# Shaping an antibody around an arginine loop

An arginine sits on a loop between two strands of the target, an HTH arsR-type domain-containing protein from Rhodobacterales. Both chains of an antibody Fv, VH and VL, meet around it. All structures and outcomes here come from computation, and none from measurement.

Target: MKIESPHTDDLDLAIAASSFAALGSEQRLGVLRVLVRAGPDGLNIGTLGERSGVTGSTLTHHVKILAQAGLVKQARQGRSIICAAVAYDQIKSLSNFLLTACCADSTTACKDHDHG

Starting design: VH: QVELVQSGAEVKKPGESLKISCKGSGYTFTDYTIGWVRQAPGKGLEWMGEINPKKSKAEYSPSFQGQVTISADKSISTAYLQWSSLKASDTAMYYCARDLQDSPAYEYWGQGTLVTVSS VL: DIALTQPASVSGSPGQSITISCTGTSSDIGYGDYVSWYQQHPGKAPKLMIYEVSKRPSGVSNRFSGSKSGNTASLTISGLQAEDEADYYCSSIDIRQSAEVFGGGTKLTVL

Numbering runs sequentially along each chain, without an antibody numbering scheme. Binder residues carry a VH or VL label, and unlabelled residues belong to the target.

At the start, R79 forms salt bridges with VH D99 and VL E100, while VH W47, VH P104, VH Y106 and VL I93 surround it. Each round makes one or more swaps in the running best, initially this design.

## Around the R79 loop

Problem: VL S98 rests against S80. What does VL S98L do?

Solution: Predicted affinity falls. The variant cannot be placed reliably on the target, so its contacts are unknown. Leucine may be too bulky for the serine's spot.

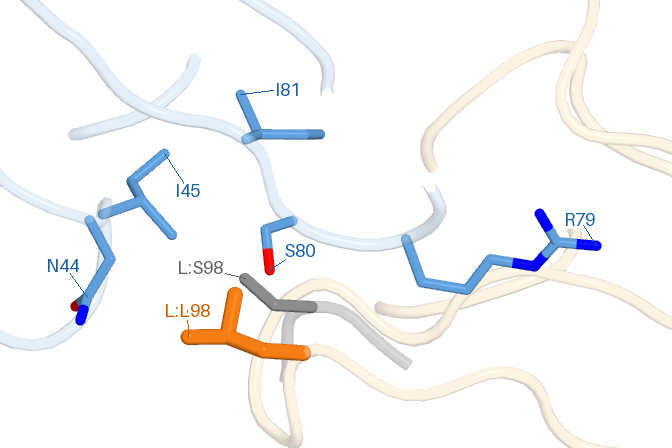
VL S98L near R79, S80 and I81, with the old side chain gray, the new one orange and target residues blue. Dashes in these pictures mark polar contacts in a single prediction; the text counts only contacts that most of the models share.

Problem: How does VH T33L + VH E50M + VL E100A fare?

Solution: It comes out behind in the prediction, with no dependable structure. Previously, VH T33 touched G78, VH E50 hydrogen-bonded to the R79 backbone, and VL E100 paired with its charge. Removing two acids beside an arginine is a plausible cause, though no swap is isolated.

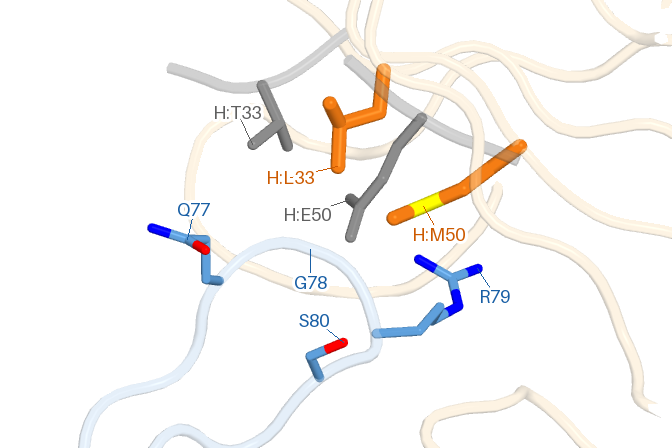
VH E50M and VH T33L beside G78 and R79.

Problem: VH P104 lies against R76 and R79. What about VH P104E?

Solution: Predicted binding is about the same, so proline stays. Glutamate keeps both neighbors, with a salt bridge to R76 and a backbone hydrogen bond to R79. The cost of taking a charge out of water may offset the new pairing.

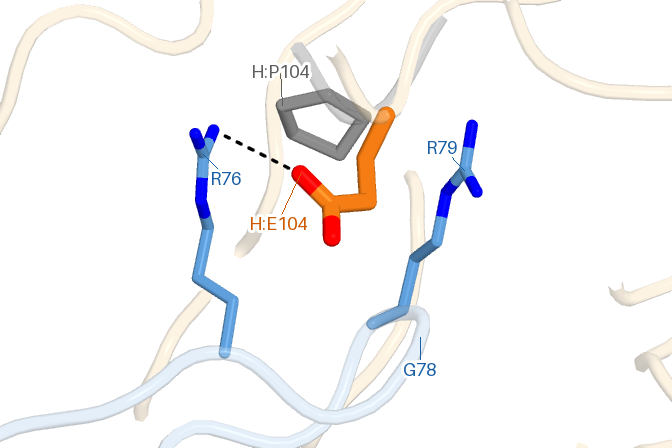
VH P104E with R76, G78 and R79.

## The helical patch and the R76 flank

Problem: What happens with VL R96I, in CDR-L3?

Solution: Predicted affinity rises, making this the running best. The arginine only grazed G46 and G56, whereas isoleucine settles against G56. A compact nonpolar group probably suits this glycine-lined surface better than a long, charged one.

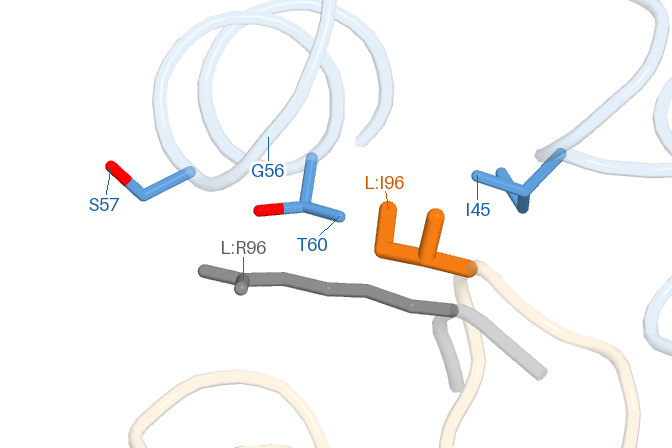
VL R96I near I45, G56 and T60.

Problem: Does VH S103I, in CDR-H3, change anything?

Solution: It is favored by the calculation and carried forward. Serine had no lasting contact, and isoleucine merely brushes R76. Elsewhere, VH E50 gains a salt bridge to R79 and VH D102 a backbone hydrogen bond to R76, while VL I96 leaves G56. The benefit may come indirectly, from how the loop sits.

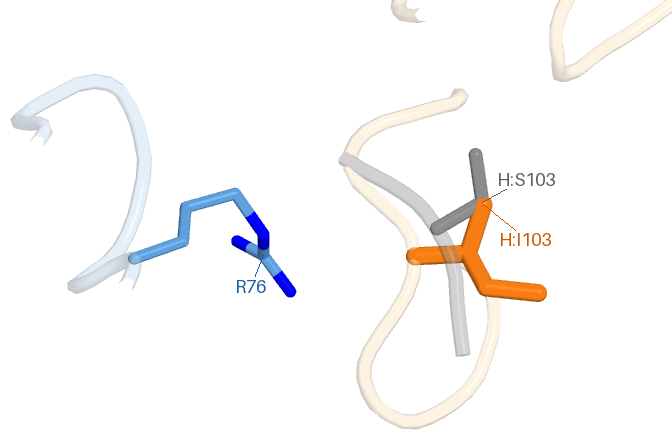
VH S103I beside R76.

Problem: What follows from VH I103W + VL S27E + VL I95V?

Solution: The trio is predicted to bind better and becomes the running best. VH W103 still only skims R76. VL E27 trades a faint touch on T60 for contact with G56 and a hydrogen bond to the S57 backbone. VL V95 keeps I45 and I81 but releases T60, and VL S26 gains hydrogen bonds to S57 and T60. This round cannot divide the credit.

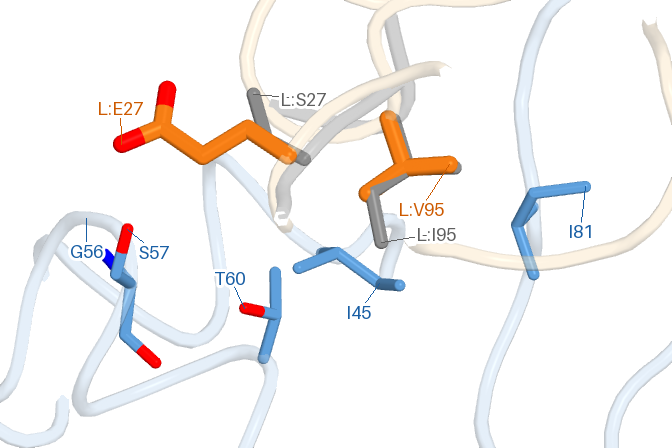
VL I95V and VL S27E among I45, G56, S57, T60 and I81.

Problem: Does a longer acid, VH D102E, matter?

Solution: The prediction hardly moves, and aspartate stays. The backbone hydrogen bond to R76 fades to a light touch, and VL S26 loses its bond to S57, suggesting that neither bond is decisive.

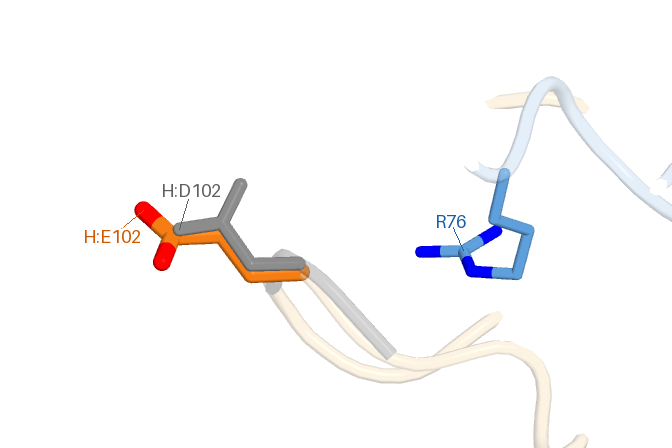
VH D102E next to R76.

## The arginine pocket and its rim

Problem: VL S98 now hydrogen-bonds to S80. How does VL S98E compare?

Solution: Predicted binding is weaker. Glutamate still touches S80 but bonds to N44 instead, and the bond from VL S26 to S57 goes. With leucine also disfavored, this position seems to prefer a small side chain.

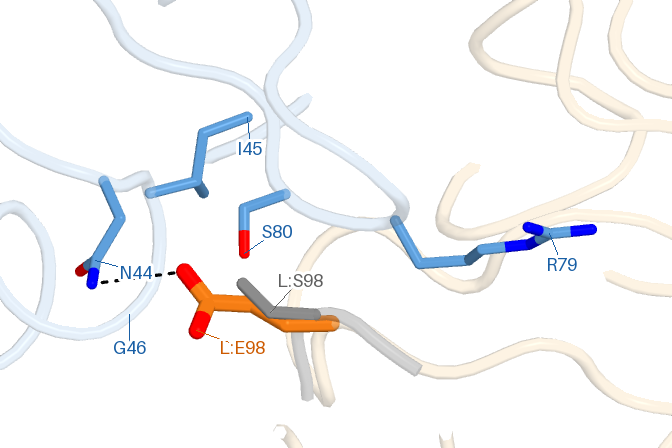
VL S98E with N44 and S80.

Problem: What is the effect of VH D99A + VL Y34R + VL I96Y?

Solution: Predicted affinity falls sharply, and the modelled placement is uncertain. The swaps remove an acid paired with R79, replace a ring lying against R76 and I81, and enlarge a side chain touching T60. Losing negative charge and adding positive charge near two arginines could explain it, but the effects are entangled.

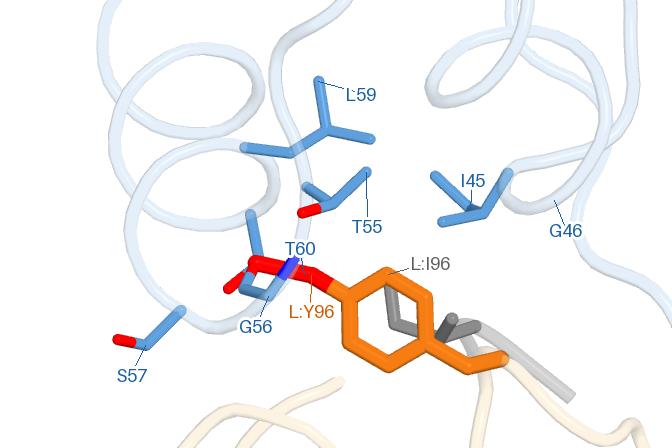
VL I96Y near I45, G56 and T60.

Problem: And VH E50R + VL Y31R + VL S98Y?

Solution: This set comes out far behind in the prediction, without a trustworthy structure. Before, VH E50 held R79, VL S98 bonded to S80, and VL Y31 spread across I45, T60 and K64 while bonding to Q74. Repulsion from R79 or K64 and crowding at S80 are all possible.

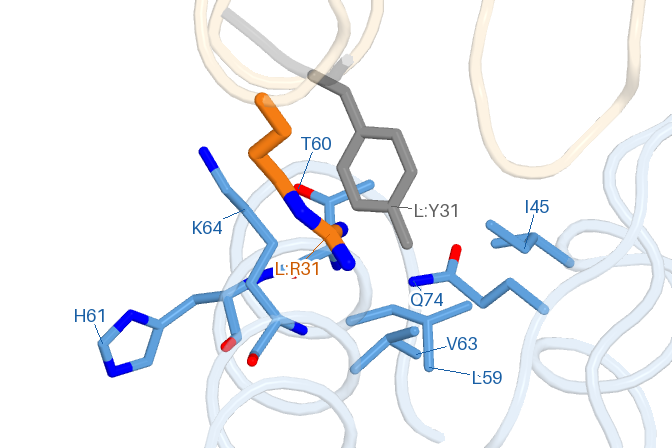
VL Y31R laid onto the earlier design's pose, with I45, T60, K64 and Q74.

Problem: Where does VH Y106L + VL E27S + VL I96R land?

Solution: It is predicted to bind worse. VH L106 scarcely reaches R79, which the tyrosine pressed against. VL S27 lacks the bond to S57, VL R96 meets G56 instead of T60, and VL S26 loses its hydrogen bonds. The earlier result at VL 96 makes that arginine a suspect, though perhaps not the only one.

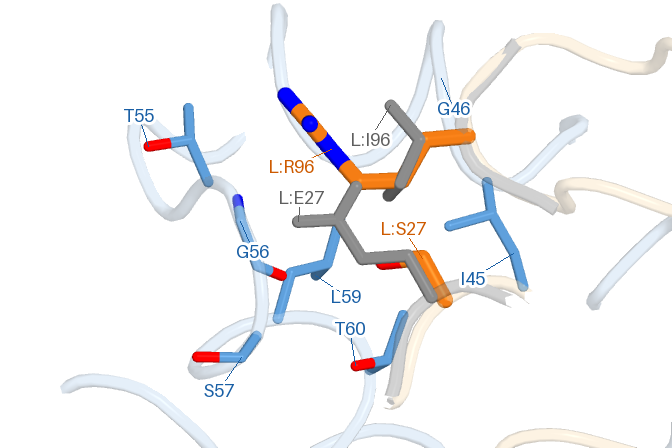
VL I96R and VL E27S around G56, S57 and T60.

Problem: What if a ring replaces an acid, as in VL E100Y?

Solution: The calculation disfavors it. Tyrosine lies against R79 but cannot form the salt bridge. R79 also loses its bridge to VH D99 and hydrogen bonds with VH E50 and VH P104. A new bridge from VH E59 apparently fails to compensate.

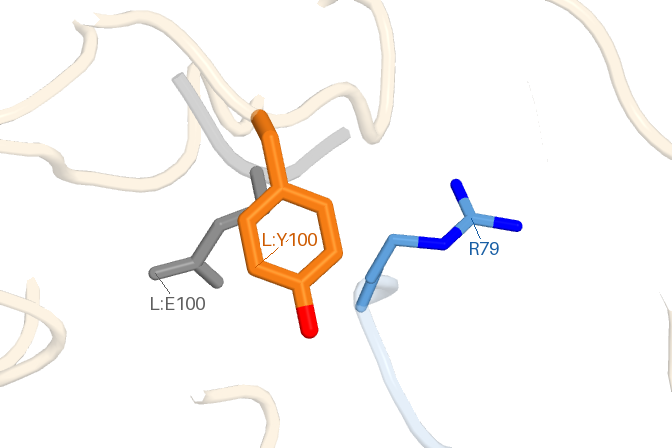
VL E100Y beside R79.

## CDR-L1, CDR-H3 and CDR-L3 at the edges

Problem: What does VL E27S do alone?

Solution: Predicted affinity holds roughly level, and glutamate is retained. Its contacts with G56 and S57 disappear, as do the VL S26 hydrogen bonds, leaving serine just within reach of T60. The earlier trio's gain therefore probably owes more to VH W103, VL V95 or both.

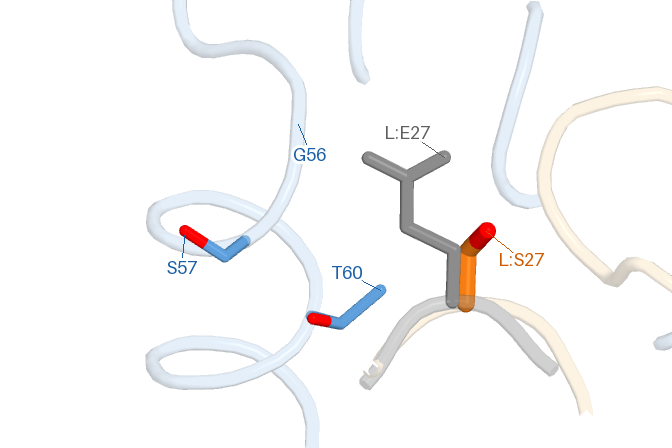
VL E27S with G56, S57 and T60.

Problem: How does the added charge of VH Q101K play out?

Solution: The calculation finds little difference, and the running best stands. Neither side chain keeps contact with the target, which likely explains the tolerance.

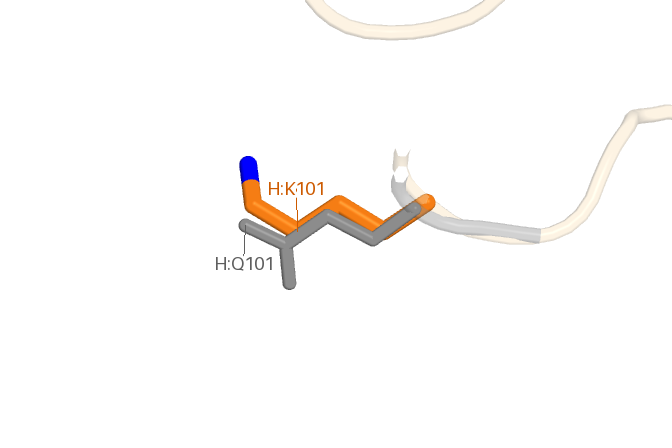
VH Q101K, with no target residue close enough to draw.

Problem: What comes of VH D102E + VH Y106F + VL I96R?

Solution: Predicted binding weakens. VH E102 keeps the backbone bond to R76, and VH F106 stays against R79. VL R96 gives up T60 for glancing contacts with I45, G46 and G56, and VL S26 loses its hydrogen bonds. The arginine is the likeliest cause, although VH Y106F is never tested alone.

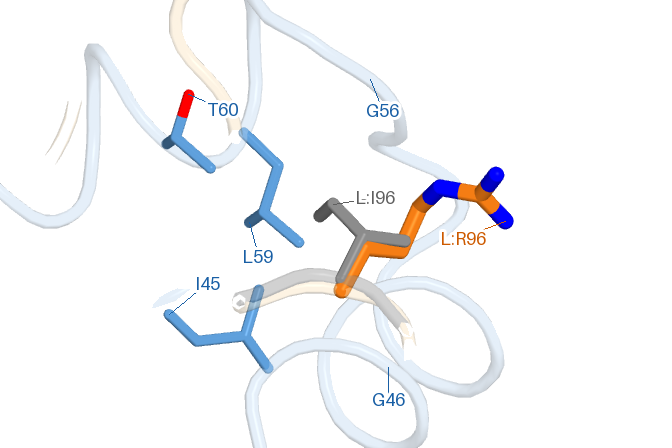
VL I96R near I45, G46, G56 and T60.

## The whole interface

The overall best design is the start with VH S103W + VL S27E + VL I95V + VL R96I. It is predicted to bind far better than the start, and its interface is modelled with confidence.

Final design: VH: QVELVQSGAEVKKPGESLKISCKGSGYTFTDYTIGWVRQAPGKGLEWMGEINPKKSKAEYSPSFQGQVTISADKSISTAYLQWSSLKASDTAMYYCARDLQDWPAYEYWGQGTLVTVSS VL: DIALTQPASVSGSPGQSITISCTGTSEDIGYGDYVSWYQQHPGKAPKLMIYEVSKRPSGVSNRFSGSKSGNTASLTISGLQAEDEADYYCSSIDVIQSAEVFGGGTKLTVL

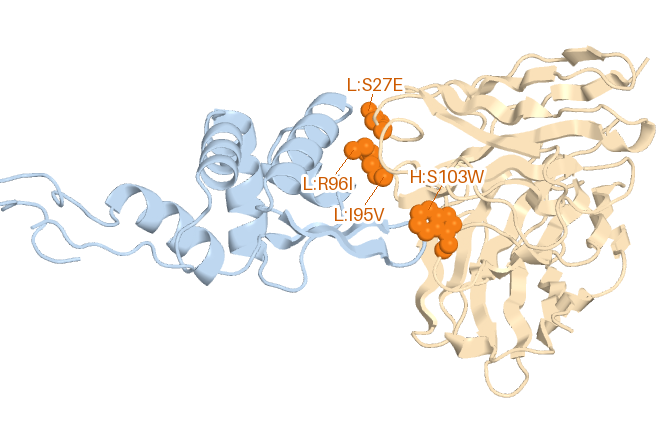
The final complex, with the target pale blue, the binder pale orange and side chains that differ from the start as orange spheres.

Against this target, the predictions favor an acidic pocket for R79, formed by VH E50, VH D99 and VL E100 and lined by rings at VH 47 and VH 106. Of these positions, only VL E100 is tested alone. In the model, VL Y31 covers the helical patch and VL Y34 meets R76 and I81.

Near I45 and T60, the favored design has compact nonpolar side chains at VL 95 and VL 96, with the clearer evidence for VL I96. The calculations also prefer a small serine at VL 98 and a hydrophobic residue at VH 103. They argue against arginine at VL 96, bulk at VL 98, and combinations that strip the pocket's acids or put positive charge beside the target's own.